Q: The target is a bacterial cupin with this sequence: MTQPIHPVGGATFDLAAVEREMRREDAYQREGHTARTLVREPDLRIVLIVMKAGARMAEHRASETVSVHALSGHVRLRLPDKTVELPFGRLLVLEKGLRHDVEAIEESAFLLTLGWKSP

The starting antibody Fv, its heavy (HC) and light (LC) chains each numbered sequentially, is: VH: QVQLQQSGPRLVRPSQTLSLTCAISGDSITEDVVFWSWIRQSPSRGLEWLGRTFVGSDPFNDYAVSVKSRITVNPDTSRNQFTLQLNSVTPEDTALYYCARKWVDPGSSGSYFDYWGQGTLVTVSS VL: QSALTQPASVSGSPGQSITISCTGTSSDVRIDESVSWYQQHPDKAPKVLLYEVSKRASGVSSRFSGSKSGNTASLTISGLQAEDQADYHCSSRTRRIPTVFGGGTKLTVL

Here is the predicted structure of the unmutated complex.
């Protein structure tokens, strides 16, 4: 049985503050990027990612349909048949199973929101 | 050798549209490691970034909040140039206007403005 | 008002070292790894000196060096020369805006 992380009335996050905290982590300094799961529920996951300029995240497949919402900087995603530019404020939706990589053209942050439903 | 050549009127009346052109030689406007930018300078505000255009396979523009409701930056790939349009100008828009290229260094991942136009002093006055 | 704070003026004598500071003005306008520095002589366009805090652009003398500590970036000019007399601008970014500039610093070589 899954419990909510926060009391009734919802949960709030200061994303800019979380980004600053994440950029102080050893993993960020060492790897050039790090991720933090903000919400992990049976039907919703929200992940914040920060990247140094020039950092790359190796090719992945989207495990579920995912939104990618740029919160700062500029990331570039290479999809099988096109390149997508995500500056601040742009939103991309990746279909389940779609291959992609991510390159930070500038120091960046982006929010992943994943939903799924039980068979 | 990249050169940015500016052109456009030096006097614009209040409420009209300021329009400047930056012609590019020695480089292509479609380069995917550069941003084509407009920056202005005045004694009271110093250097002020106004906006940029990226002209690659997935084009986009970014604009400064202070001018976002009035500004448009338009690339013209056939002429290898880009324009600034600033609507509804007031005397506060009087400034020295520059176009500039912001280059992303693929080796170091940093970026900076490496080429600038000659500058155009635009006066907004009746 | 500038997103980044610089002193309005600094001065030094030939051969000395001088430092120009650039400080973020809020939690949203932070000094980070994207800091760059530009030199501007009268009636000329700015010319890049440093980017990524401390990397020198091609052709820039090793007399120019950069660093950051906390929310302040610094440009240091060693072995000051008469031709260093110019305006100096720092640049960084905000979370939303890819480029912001400091108010500029006039360097006088006495």

A: All structures and binding changes here are computed predictions, not laboratory measurements.

Q: What does LC Ser27 to Asn, in CDR-L1, do?

A: It leaves predicted affinity about the same. Both small polar side chains only graze target Arg20, so there seems little to gain or lose. The starting design remains the parent, the design on which replacements are made and against which they are judged.

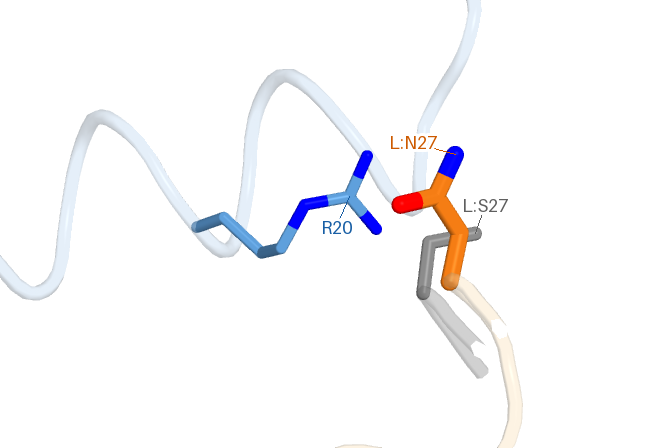
LC Ser27 to Asn near target Arg20, with the old side chain gray, the new one orange and the target blue. Each close-up shows one of several predicted models, with close polar atoms joined by dashes; some don't hold up in repeat predictions, and the text doesn't count them.

Q: And LC Arg30 to Lys, in the same loop?

A: This candidate underperforms in silico and is dropped. Arginine lies against target Arg20 despite their shared positive charge. Lysine gives up that contact, forms a salt bridge with target Glu107 and approaches another positive residue, target Arg23. Arginine's flat end may pack better here, but the contacts don't clearly explain the loss.

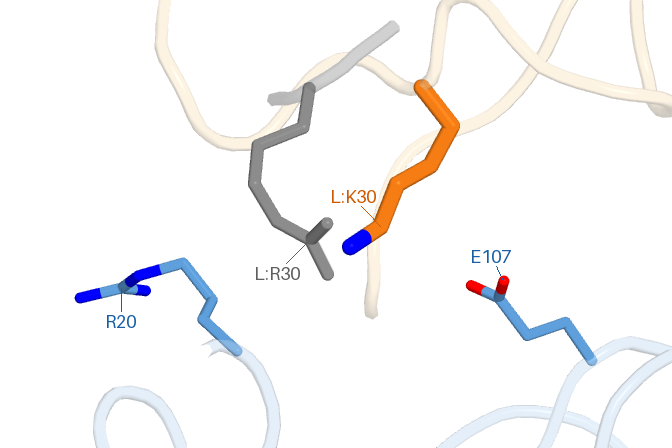
LC Arg30 to Lys, with target Arg20 and Glu107.

Q: What about HC Phe60 to His, in CDR-H2?

A: The complex is predicted to be about as stable, so the parent stays. Phenylalanine covers target His74, Glu85 and Pro87, whereas the smaller, more polar histidine keeps only Pro87. HC Phe35 and Phe54 shift onto target Ile105, and HC Ser57 gains a hydrogen bond to the target Thr83 backbone, which may compensate.

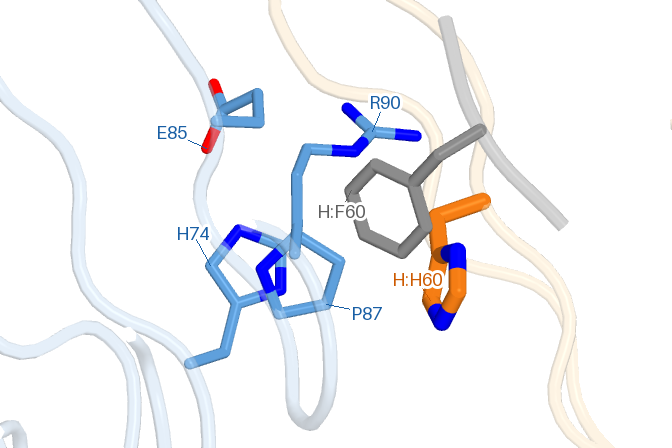
HC Phe60 to His, with target His74, Glu85, Pro87 and Arg90.

Q: Next door, how does HC Pro59 to Asp fare?

A: It ties with the parent in silico and isn't kept. Proline's backbone hydrogen-bonds to target Arg90, while aspartate finds no lasting partner, despite a charge that could suit arginine. That backbone bond appears dispensable.

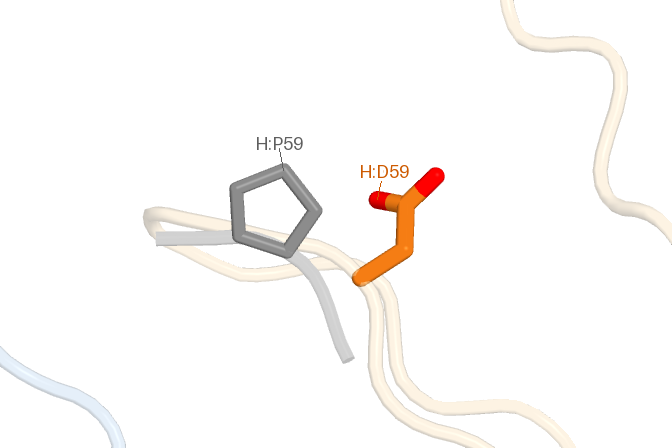
HC Pro59 to Asp, with no target residue close enough to show.

Q: What happens with HC Phe60 to Met?

A: Expected affinity is essentially unchanged, and phenylalanine stays. The flexible, hydrophobic methionine retains the packing against target His74, Glu85 and Pro87 and also reaches Arg90. Taken with histidine, this suggests the position accepts several fairly large side chains, aromatic or not.

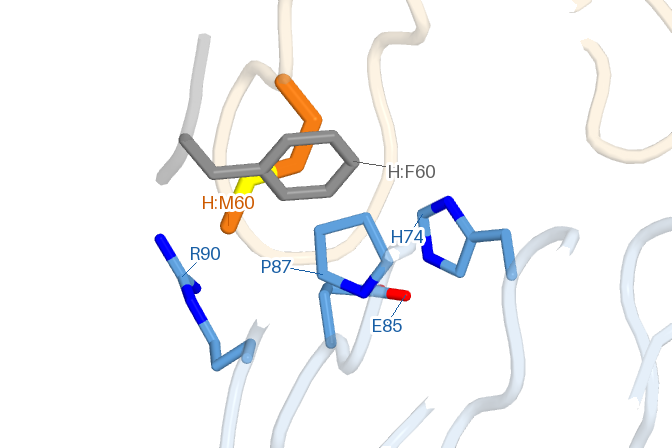
HC Phe60 to Met, with target His74, Glu85, Pro87 and Arg90.

Q: Over in CDR-H1, what of HC Asp32 to Gly?

A: It makes no appreciable difference in silico, so the parent stands. The aspartate's backbone hydrogen-bonds to target Arg76, and glycine holds no consistent contact. Elsewhere HC Phe35 leaves target His74, while HC Ser109 gains a hydrogen bond to target Glu107, possibly balancing the losses.

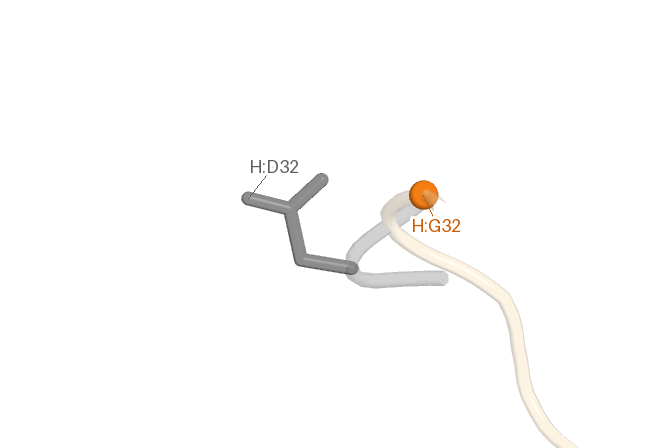
HC Asp32 to Gly, with the old binder overlaid on the new pose.

Q: And HC Arg52 to Phe, in CDR-H2?

A: That is predicted to destabilize the complex severely, and it is discarded. Arginine forms a salt bridge with target Glu106, which an uncharged ring cannot do. The candidate can't be placed reliably on the target, so its contacts are unknown, but the charge pair is plausibly an anchor.

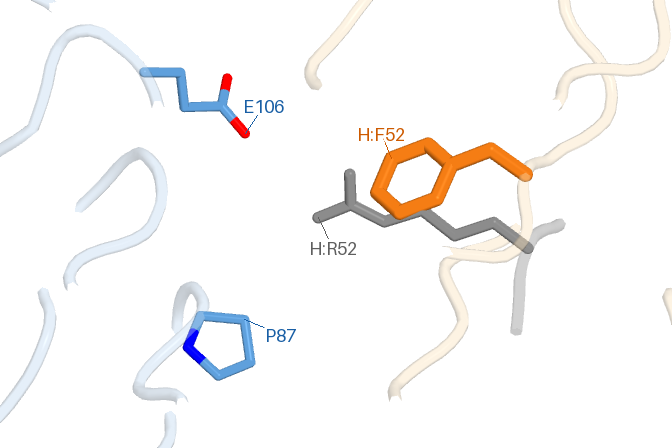
HC Arg52 to Phe, with target Pro87 and Glu106.

Q: How does HC Asp58 to Ser, further along that loop, compare?

A: Predicted affinity holds roughly level, and the parent is retained. Aspartate rests against target Val84 and Glu85, hydrogen-bonds to the Glu85 backbone and pairs with Arg90. Serine merely brushes Glu85. New packing by HC Phe35 and Phe54 on target Ile105, and HC Ser57 on target Thr83, may make up the difference. A residue with many contacts need not be essential.

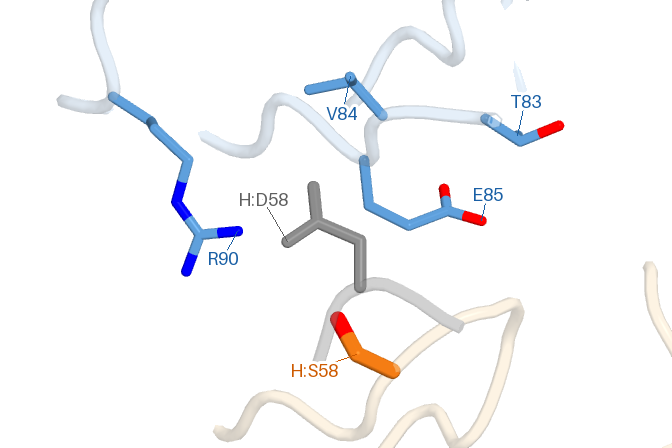
HC Asp58 to Ser, with target Thr83, Val84, Glu85 and Arg90.

Q: Suppose HC Phe35 to Gln, in CDR-H1, comes together with HC Asp58 to Leu?

A: The pair is expected to reduce affinity and is set aside. Glutamine removes the ring lying against target His74, and leucine removes the charge that pairs with target Arg90. Either could matter, but the modelled placement is too uncertain to show new contacts, and neither replacement appears alone.

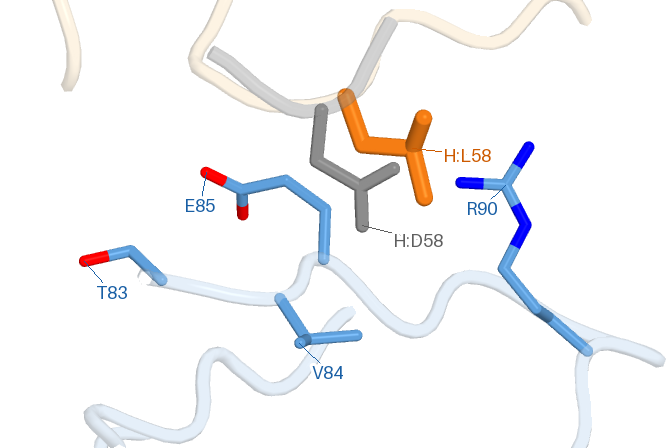
HC Asp58 to Leu, with target Thr83, Val84, Glu85 and Arg90.

Q: What does HC Val33 to Tyr do in CDR-H1?

A: It is predicted to stabilize the complex greatly, and this candidate becomes the parent. Valine has no persistent contact with the target. Tyrosine reaches across to pack against target Gly54 and Ile105 and hydrogen-bond to Glu103. A long ring with a polar tip seems well matched to a hydrophobic patch bordered by an acid. HC Phe54 also gains target Ile105 and HC Ser109 bonds to target Glu107, although HC Phe35 loses target His74.

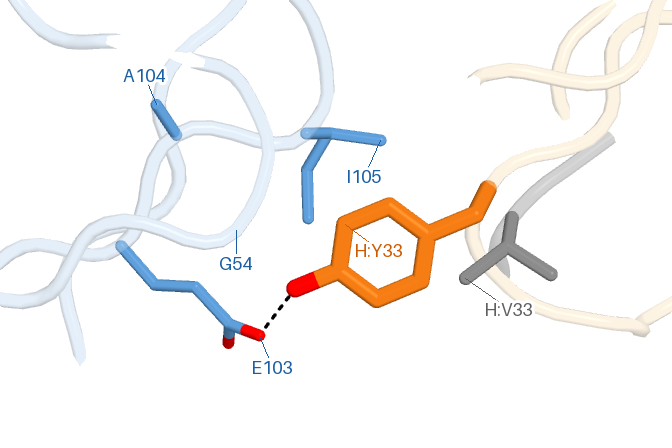
HC Val33 to Tyr, the old binder overlaid on the new pose, with target Gly54, Glu103, Ala104 and Ile105.

Q: On that parent, what about HC Ser108 to Trp, in CDR-H3?

A: It underperforms badly in silico, so serine stays. Serine shares a backbone-to-backbone hydrogen bond with target Ala53. Tryptophan loses it and lies against target Gly54 and Ala55 instead. Meanwhile HC Tyr33 comes off Gly54, and HC Phe54 off target His74 and Ile105. The bulky ring probably competes with Tyr33 for space and disturbs the wider fit.

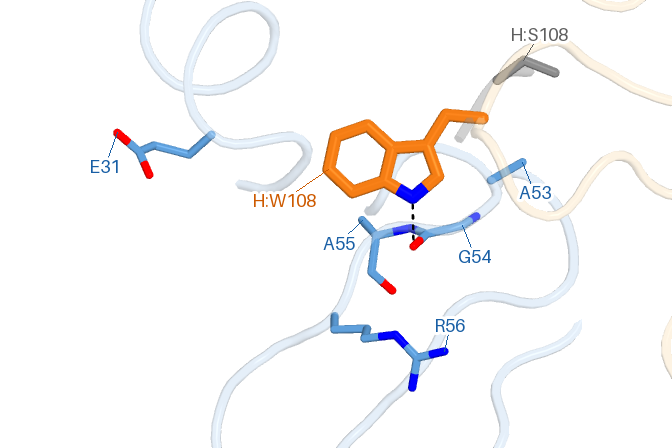
HC Ser108 to Trp, the old binder overlaid on the new pose, with target Ala53, Gly54, Ala55 and Arg56.

Q: And HC Phe35 to Tyr?

A: This replacement is expected to enhance affinity, and it joins HC Tyr33 in the parent. Phenylalanine here touches target Ile105 and Glu106. Tyrosine keeps Glu106 and trades Ile105 for target His74, where it both packs and forms a hydrogen bond. HC Phe54 also loses Ile105. The likely benefit is the added hydroxyl, which gives the histidine a polar partner without sacrificing the ring.

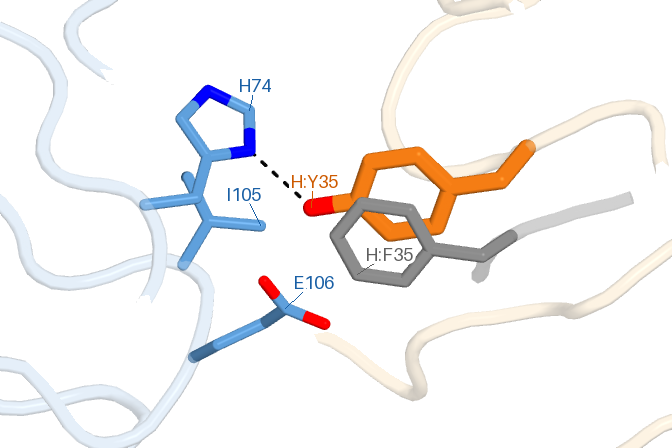
HC Phe35 to Tyr, with target His74, Ile105 and Glu106.

Q: What comes of HC Asp105 to Val, in CDR-H3, with LC Ala57 to Pro, in CDR-L2?

A: Predicted stability is much the same, and neither is carried forward. HC Asp105 has no regular target partner, and valine only skims target Ala53. LC position 57 makes no lasting contact with either side chain. Both seem too peripheral for these replacements to matter.

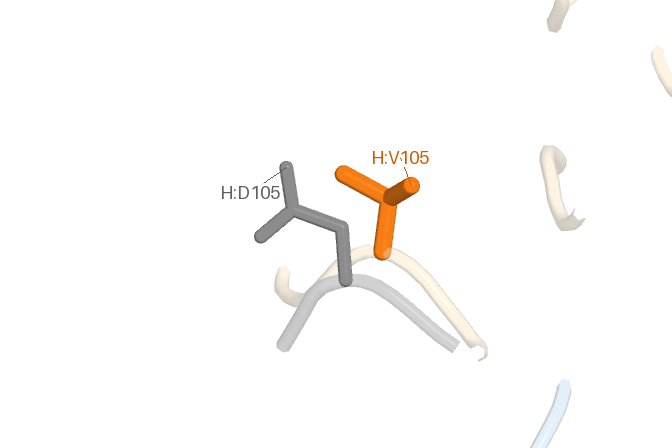
HC Asp105 to Val, with the old binder overlaid on the new pose.

Q: How about HC Pro106 to Arg with HC Ser108 to Gly, both in CDR-H3?

A: This candidate outperforms the parent in silico and takes its place. In the outgoing parent, neither Pro106 nor Ser108 engages the target consistently. Now arginine lies against target Gly54, and the glycine backbone hydrogen-bonds to the backbone of target Ala53. Removing a rigid proline and adding a flexible glycine may let the loop settle closer, though the credit can't be assigned to either alone.

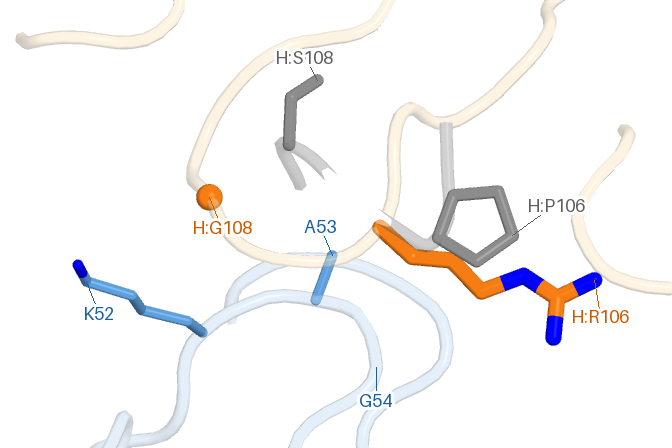
HC Pro106 to Arg and Ser108 to Gly, the old binder overlaid on the new pose, with target Lys52, Ala53 and Gly54.

Q: And LC Arg93 to Gly with LC Arg95 to Lys, in CDR-L3?

A: Together they are predicted to destabilize the complex, so both arginines stay. Arg93, although near the positive target Arg23, holds target Glu107 through a salt bridge, packing and a hydrogen bond to its backbone. Glycine loses all of that. Lys95 keeps the salt bridge to target Glu19 but not arginine's packing against Ala16 and Ser72. The backbone bonds from HC Gly107 and Gly108 to target Ala53 also disappear. Any of these losses could contribute, and the two replacements can't be separated.

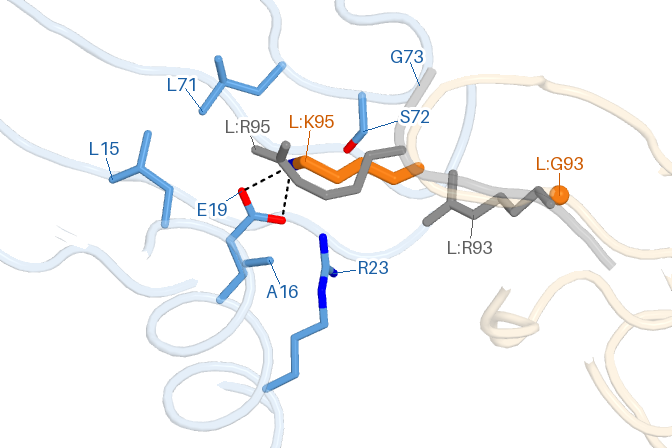
LC Arg93 to Gly and Arg95 to Lys, with target residues including Ala16, Glu19, Arg23 and Ser72.

Q: Which candidate ranks highest overall?

A: The one combining HC Val33 to Tyr, Phe35 to Tyr, Pro106 to Arg and Ser108 to Gly. It far outperforms the starting design in silico, and its interface is confidently predicted.

Its sequence is: VH: QVQLQQSGPRLVRPSQTLSLTCAISGDSITEDYVYWSWIRQSPSRGLEWLGRTFVGSDPFNDYAVSVKSRITVNPDTSRNQFTLQLNSVTPEDTALYYCARKWVDRGGSGSYFDYWGQGTLVTVSS VL: QSALTQPASVSGSPGQSITISCTGTSSDVRIDESVSWYQQHPDKAPKVLLYEVSKRASGVSSRFSGSKSGNTASLTISGLQAEDQADYHCSSRTRRIPTVFGGGTKLTVL

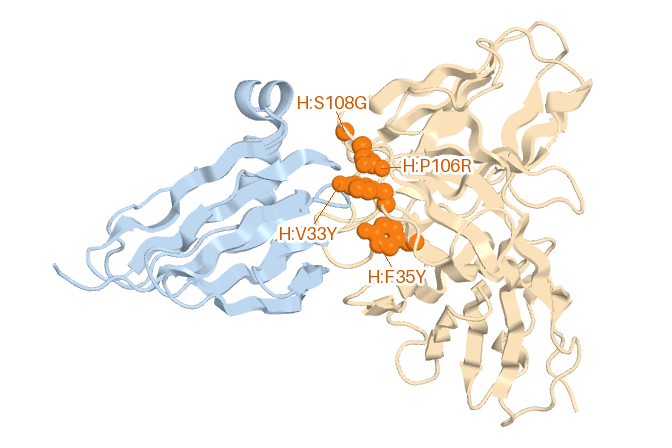
The whole final complex, with the target pale blue, the binder pale orange and side chains that differ from the start as orange spheres.

Q: So what does this target want from a binder?

A: The predictions favor aromatic side chains with hydrogen-bonding tips in CDR-H1: above all HC Tyr33 against target Gly54, Glu103 and Ile105, then HC Tyr35 against target His74 and Glu106.

They also favor arginines facing the target's acids. HC Arg52 with target Glu106 is the clearest case, while LC Arg93 and Arg95, facing target Glu107 and Glu19, are supported only as a pair. In CDR-H3, they prefer HC Arg106 together with Gly108, with the loop's backbone against target Ala53.

HC positions 32, 59 and 60 and LC position 27 tolerate the replacements described, as HC position 58 does serine. The predictions argue against tryptophan's bulk at HC position 108, phenylalanine at HC position 52, lysine at LC position 30, and combining HC Gln35 with Leu58 or LC Gly93 with Lys95.